# Nanobody replacements at an acidic, aromatic site on a DUF7296 protein

A surface that mixes carboxylates with aromatic rings asks two things of a binder: polar partners for the charges and close nonpolar packing for the rings. The DUF7296 family protein from Clostridium perfringens presents such a site, largely on loops, and the binder here is a 113-residue nanobody. All structures and binding changes below are computed predictions, not experimental observations.

Target sequence: MFYSLPQFNSGGRYIVNDKIGHFIIIEAQTASEARRRAYEITKDYMSYCPCCGYRWDYDSLDDEGETFPNIWGEPINNRSARVYYLDGRIEKHGD

Starting nanobody: QVQLQESGGGLVQAGGSLRLSCAASGNTSGINIMGWYRQAPGKEREFVAAILGDGMKFYADSVKGRFTISRDNAKNTVYLQMNSLKPEDTAVYYCASGPKRYWGQGTQVTVSS

Folding the sequences together gives this model.
């Protein structure tokens, strides 16, 4: 299953690099596992803004999942995303 | 527990407009994503629009430019302004939060030609 996590604006900007996009999409067997992996992927990029809150909110992970890499049930298309597969591959989208 | 209640659906002629509302109640702390899905008869439920707590908005390609999602945080209410409606927009529209964790009962939108 594939679970998606959005990046929130923190301080008026988004981080985009080889590991981080506007969405982090994780292949996992359960939403709990996906959430744990999301934390490991994103913890070094965390920040907080009093106006906007935290960059990552792990309760915002789509815990229903889909059988394909997706953003809330939609294809990724040209949106900024990083797909983390079970085998360790990272697939980059959008940029 | 979060309860979501949609309103504003109805019958409208093609080219017309409707505004849907979704009021959230219950334990709404930590809700950072609200949105709209729709389901036409015989079809799977599909994404329409979402708004994040930071104000960022997302739309399905089929509604982009015609629909606008907005949020009133003081009322815990999300709106969907639907303009230039087409018969193919006919569906039951569901409010969702989290992003697919809590669901409303749905409101019928019917667009006649």
């Amino acid at each position: 299953m594939f679970y998606s996590l959005p990046q929130f604006n923190s301080g008026g900007r988004y981080i985009v690099n080889d590991k981080i996009g506007h969405f982090i999409i994780i292949e996992a067997q359960t939403a709990s596992e996906a959430r744990r992996r999301a934390y490991e992927i994103t913890k070094d990029y965390m920040s907080y803004c009093p106006c906007c809150g935290y960059r990552w909110d792990y309760d915002s992970l789509d815990d229903e999942g889909e059988t394909f890499p997706n953003i809330w049930g939609e294809p990724i298309n040209n949106r900024s995303a990083r797909v983390y597969y079970l085998d360790g591959r990272i697939e980059k989208h959008g940029d | 527990q979060v309860q979501l209640q949609e309103s504003g659906g109805g019958l409208v002629q093609a080219g017309g407009s409707l505004r849907l509302s979704c009021a959230a109640s219950g334990n709404t702390s930590g809700i950072n994503i609200m949105g709209w899905y729709r389901q036409a008869p015989g079809k799977e439920r599909e994404f329409v629009a979402a708004i994040l707590g930071d104000g960022m908005k997302f739309y399905a390609d089929s509604v982009k430019g015609r629909f606008t999602i907005s949020r009133d945080n003081a009322k815990n209410t999300v709106y969907l302004q639907m303009n230039s409606l087409k018969p193919e927009d006919t569906a039951v529209y569901y409010c969702a939060s989290g992003p697919k964790r809590y669901w409303g009962q749905g409101t019928q939108v019917t667009v006649s030609s």

Residues are numbered sequentially along each chain, not by an antibody scheme. Each mutant is built on and compared with the baseline, the best design up to that point.

## CDR2 and CDR1 beside the target's rings

L52I is predicted to hurt binding. The binder's Leu52, in CDR2, packs against the target's Pro6, Phe8 and Trp72. Isoleucine branches closer to the backbone and may fit these rings less well, but the mutant has no reliable modelled pose in which to check this.

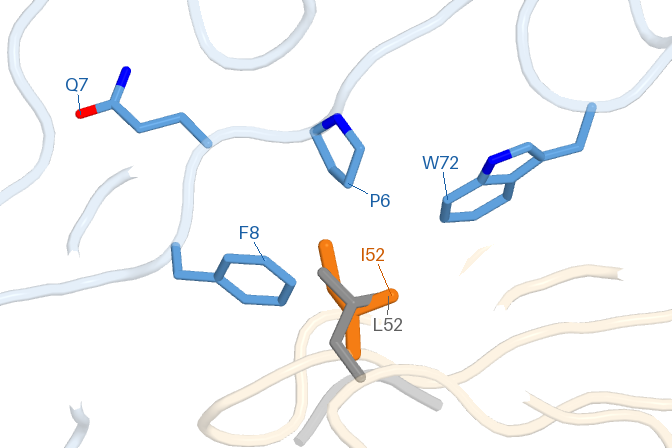
L52I near the target's Pro6, Gln7, Phe8 and Trp72, with the old side chain gray, the new one orange and target residues blue. These views use one predicted model apiece and draw its polar contacts as dashes; the text counts only contacts that most of the models share.

With L52F in place, predicted binding is weaker than for the baseline. The placement of the binder is again uncertain, so the new ring's contacts are unknown. Hydrophobicity alone appears insufficient here, and Leu52 stays.

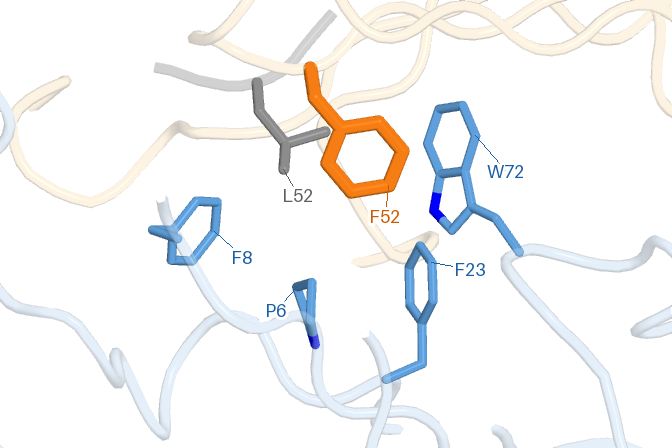
L52F with the target's Pro6, Phe8, Phe23 and Trp72.

N32R is likely to be highly beneficial for binding. In CDR1, Asn32 packs on the target's Phe8 and hydrogen-bonds to its Asp57. Arginine packs on both and reaches the backbone of the target's Cys52 and Tyr54, where its guanidinium group can donate hydrogen bonds. These probably outweigh the losses elsewhere: binder Leu52 leaves target Pro6, binder Asp54 leaves target Phe8, and binder Lys100 gives up a salt bridge to target Glu66. N32R enters the baseline.

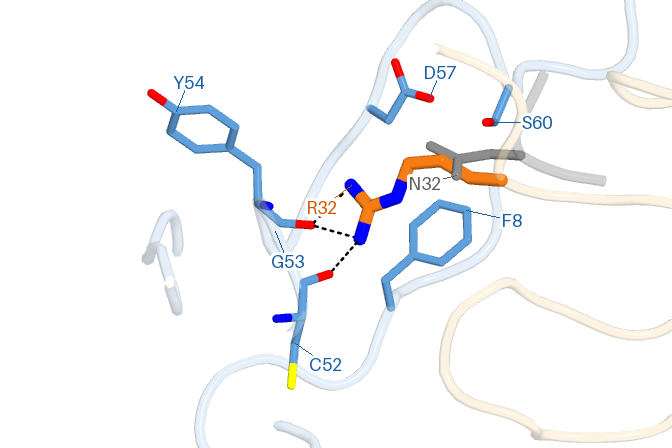
N32R with the target's Phe8, Cys52, Gly53, Tyr54, Asp57 and Ser60.

For I33L, the prediction is weaker binding. The neighbouring CDR1 residue, Ile33, touches the target's Pro6, Phe8, Ser60 and Trp72, whereas leucine retains only Trp72. The binder's Leu52 also loses that tryptophan, and its Glu46 comes near the like-charged target Glu74. Isoleucine's shape seems to matter, and it is retained.

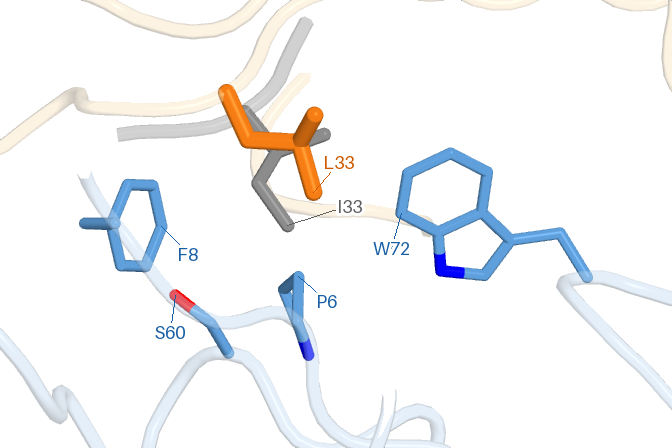
I33L with the target's Pro6, Phe8, Ser60 and Trp72.

## CDR3 and the acidic stretch

The R101D variant is a weaker predicted binder than the baseline. Arg101, in CDR3, only grazes the target's Asp59 in this baseline model, and aspartate finds no lasting partner. The binder's Ile33 also slips from the target's Pro6 and Ser60, suggesting an effect that spreads beyond the replaced residue.

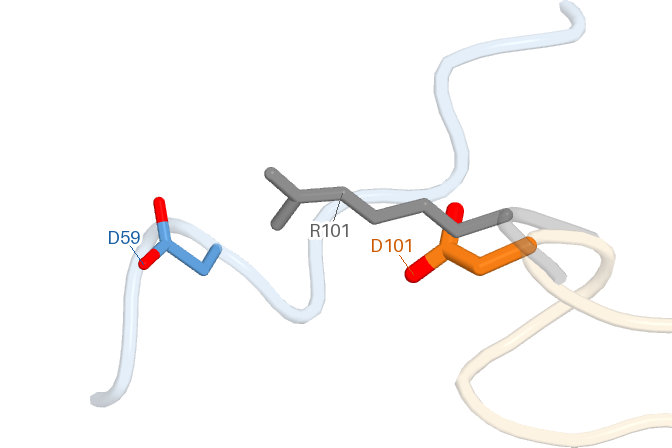
R101D beside the target's Asp59.

Once R101V is introduced, the binder is expected to hold the target much more loosely. Valine makes no stable contact, and Ile33 suffers the same losses. Since a neutral residue fares worse than aspartate, repulsion cannot be the whole explanation. Arginine may help position the loop against the acidic surface, and it stays.

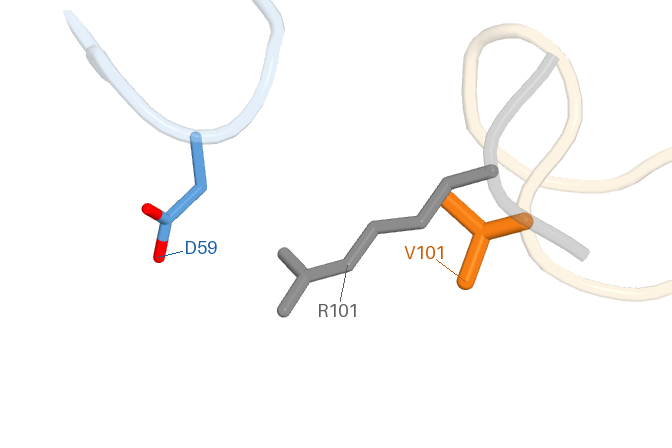
R101V beside the target's Asp59.

K100R is predicted to help binding greatly. Both side chains pack on the target's Asp62, Glu64 and Trp72 and form a salt bridge with Asp62, but arginine pairs with Glu66 where lysine pairs with Glu64. Binder Asp54 regains target Phe8, while binder Arg45 loses a salt bridge to target Glu64. With charge unchanged, the gain may come from the broad, flat guanidinium group fitting better among the carboxylates. K100R is carried forward.

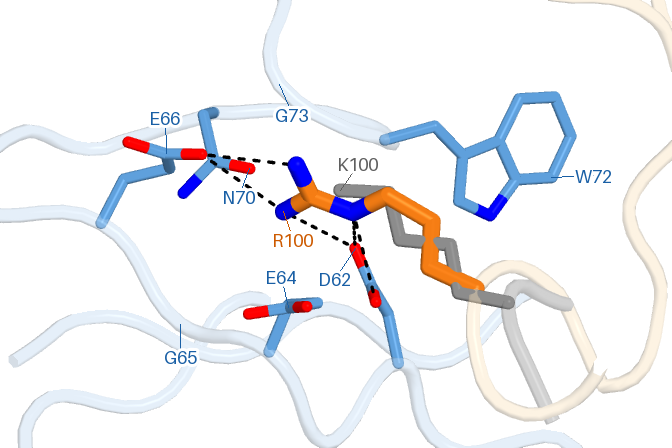
K100R with the target's Asp62, Glu64, Gly65, Glu66, Asn70, Trp72 and Gly73.

With G98L in place, modelled binding is far weaker. The binder's Gly98 lies at the fringe of the target's Asp59 and Leu61, while leucine packs on Trp72. Despite a new salt bridge from binder Arg32 to target Asp57, Arg32 loses its hydrogen bond to the target's Tyr54 backbone, and binder Ile33 leaves target Pro6 and Ser60. The added packing appears to displace more useful contacts, so glycine remains.

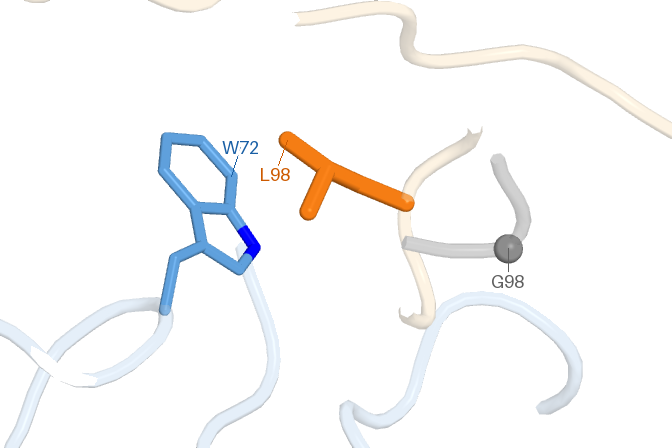
G98L beside the target's Trp72.

## The surface around the target's Phe8 and Trp72

L52S is likely to be strongly detrimental to binding. Leu52 now spans the target's Phe8 and Trp72, but the small, polar serine reaches only Phe8, and binder Ile33 loses target Ser60. Together with the isoleucine and phenylalanine mutants, this suggests that the position needs leucine's particular size and shape.

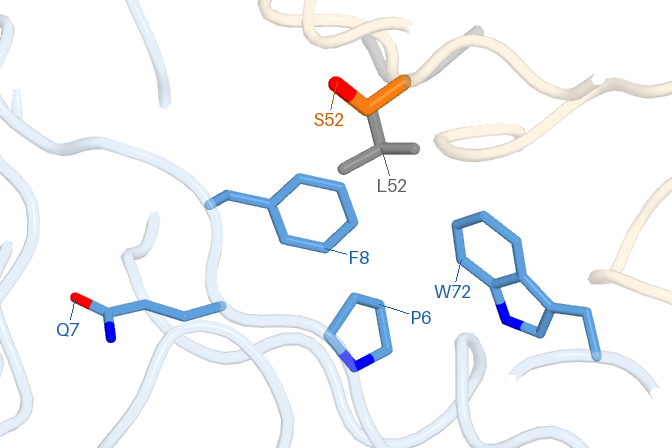
L52S with the target's Pro6, Gln7, Phe8 and Trp72.

For F58Y, the prediction is stronger binding. Either ring at this CDR2 position packs on the target's Phe23 and Trp72, and the binder's Met56 loses contact with the target's Tyr14. The added hydroxyl shows no hydrogen bond, so the contacts do not explain the gain. F58Y joins the baseline.

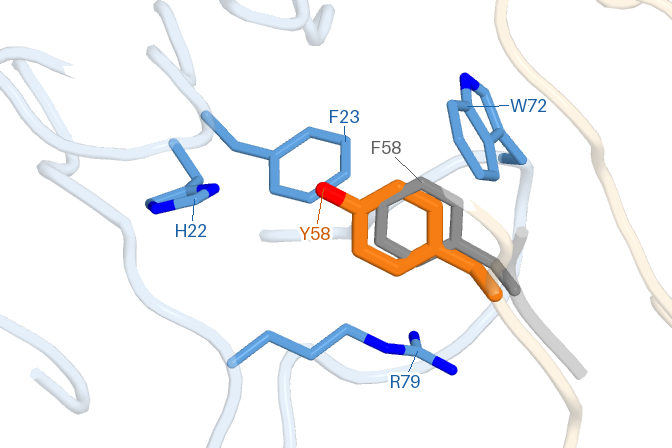
F58Y with the target's His22, Phe23, Trp72 and Arg79.

The R32Y variant is a much weaker predicted binder than the baseline. Tyrosine preserves the packing on the target's Phe8 and Asp57 but lacks the hydrogen bonds to its Cys52 and Tyr54 backbone. Asparagine lacks them too, which supports the inference that these bonds, perhaps aided by positive charge, account for arginine's advantage. Arg32 stays.

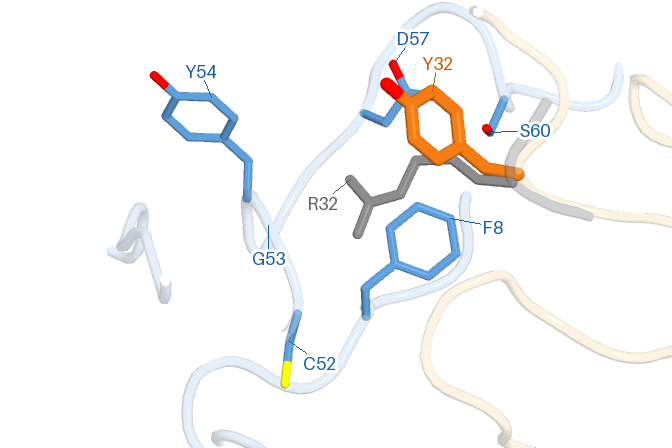
R32Y with the target's Phe8, Cys52, Gly53, Tyr54, Asp57 and Ser60.

Once I33R is introduced, the computed grip on the target is far looser. Like leucine, arginine keeps Trp72 but gives up the target's Pro6, Phe8 and Ser60. Binder Arg101 also loses the salt bridge it makes to target Asp59 in this baseline, and a new hydrogen bond from binder Tyr37 to the target's Trp72 backbone does not compensate. This largely nonpolar spot seems ill suited to a long, charged side chain, and Ile33 remains.

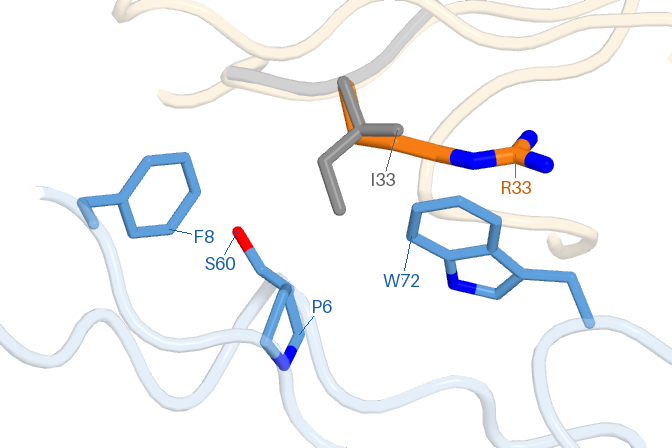
I33R with the target's Pro6, Phe8, Ser60 and Trp72.

## CDR3 between the target's Asp59 and Trp72

G98S is predicted to leave binding about the same. Like glycine, serine makes only glancing contact with the target's Asp59 and Leu61. A small polar side chain appears tolerated, but it is not adopted.

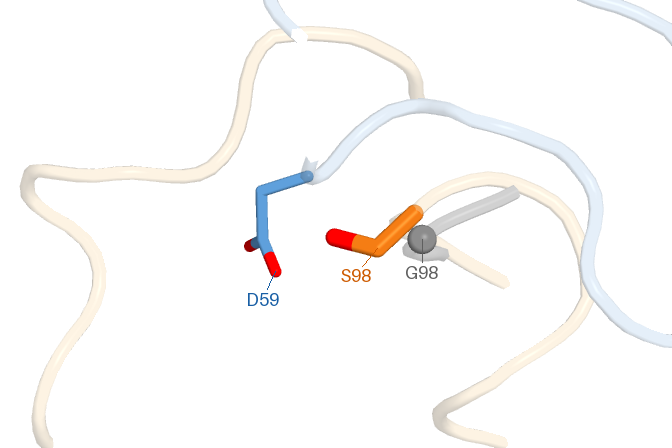
G98S beside the target's Asp59.

With P99W in place, predicted binding is far weaker. Tryptophan keeps proline's packing on the target's Asp62 and Trp72 and adds a backbone-to-backbone hydrogen bond with its Asp63. However, the binder's Ile33 loses the target's Trp72. The bulky indole may crowd this shared contact, and removing proline may loosen the loop. Pro99 is retained.

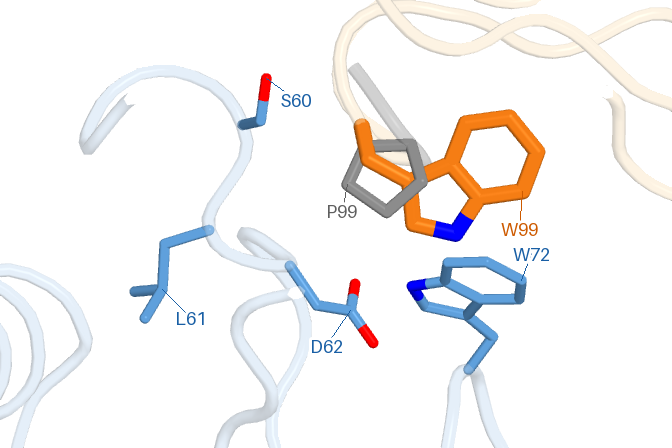
P99W with the target's Ser60, Leu61, Asp62 and Trp72.

G98K is likely to be neutral for binding. Lysine forms a salt bridge with the target's Asp59, which glycine hardly contacts. The costs of desolvating and ordering a flexible side chain may cancel the benefit, and the baseline is unchanged.

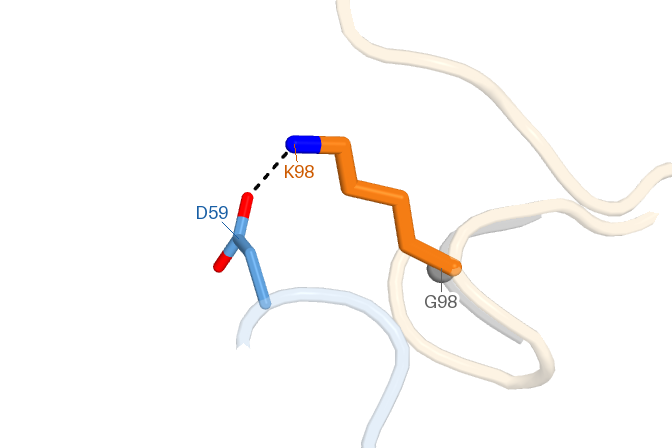
G98K beside the target's Asp59.

For G98I, the prediction is weaker binding. Isoleucine, like leucine, packs on the target's Trp72. Binder Ile33 loses target Ser60, binder Pro99 loses target Trp72, and binder Arg101 loses its hydrogen bond to the target's Asp59 backbone. New polar contacts from the binder's Arg32, Tyr37 and Tyr58 do not offset this. Because lysine is tolerated, the difficulty seems to be branched, nonpolar bulk directed at Trp72 rather than length. Gly98 stays.

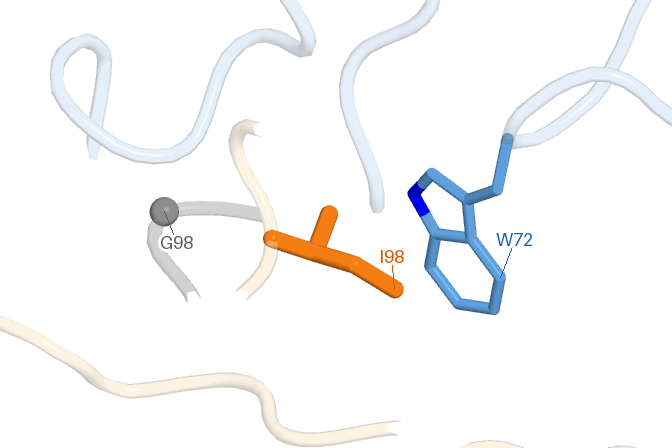
G98I beside the target's Trp72.

The R101P variant is a much weaker predicted binder than the baseline. Here Arg101, although close to the target's like-charged Arg35, forms salt bridges with its Asp59 and Asp63 and a hydrogen bond to the Asp59 backbone. Proline offers none of these, and the binder's Ile33 and Pro99 both lose the target's Trp72. As with aspartate and valine, removing arginine appears to unsettle neighbouring contacts, so it is kept.

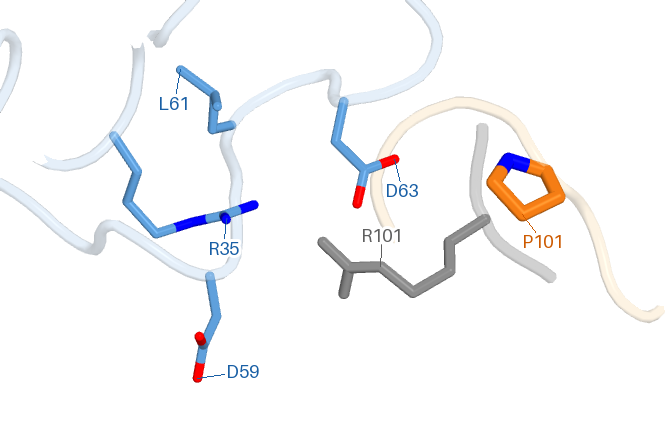
R101P with the target's Arg35, Asp59, Leu61 and Asp63.

## CDR2 at the edge of the target's Phe8

Once G53I is introduced, the binder is expected to bind much as before. Isoleucine packs on the target's Phe8, which the binder's Gly53 only brushes. That ring already has several partners, so further cover may add little. The replacement is not adopted.

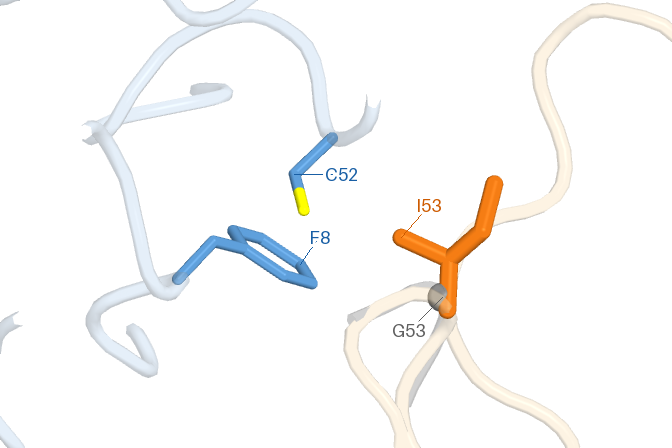
G53I with the target's Phe8 and Cys52.

## What the target wants from a binder

The best design overall is N32R/F58Y/K100R. It is predicted to bind far more strongly than the starting nanobody, with a confidently modelled interface.

Final sequence: QVQLQESGGGLVQAGGSLRLSCAASGNTSGIRIMGWYRQAPGKEREFVAAILGDGMKYYADSVKGRFTISRDNAKNTVYLQMNSLKPEDTAVYYCASGPRRYWGQGTQVTVSS

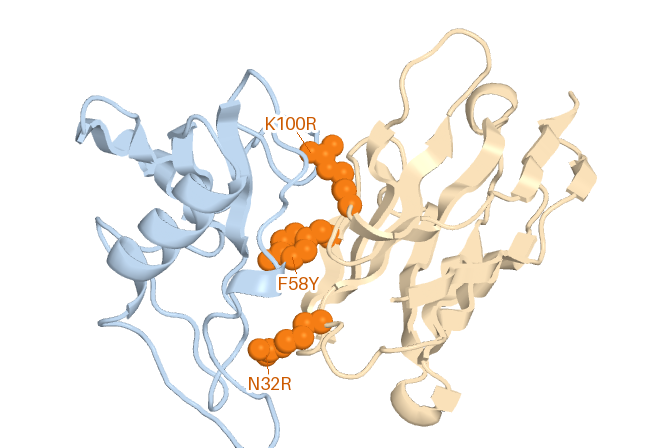
The final complex, with the target pale blue, the binder pale orange and side chains that differ from the start as orange spheres.

The predictions favor a closely fitted nonpolar centre. On the binder, isoleucine at 33 and leucine at 52 bridge the target's Phe8 and Trp72, while proline at 99 and tyrosine at 58 also pack on Trp72. The binder's Tyr37, Phe47 and Ala50 complete that packing, and its Asp54 and Tyr59 supply hydrogen bonds, although none of these is varied here.

Around the centre, the predictions favor arginine at binder positions 32, 100 and 101. Arg32 reaches the target's Cys52 and Tyr54 backbone, Arg100 pairs with its Asp62 and Glu66, and Arg101 with its Asp59 and Asp63.

They disfavor removing these arginines, reshaping binder residues 33 or 52, placing charge at 33, and adding branched nonpolar bulk at 98 or a large ring at 99. An extra salt bridge at 98 or extra packing at 53 brings no predicted gain, so a new contact is best judged together with its effect on the existing ones.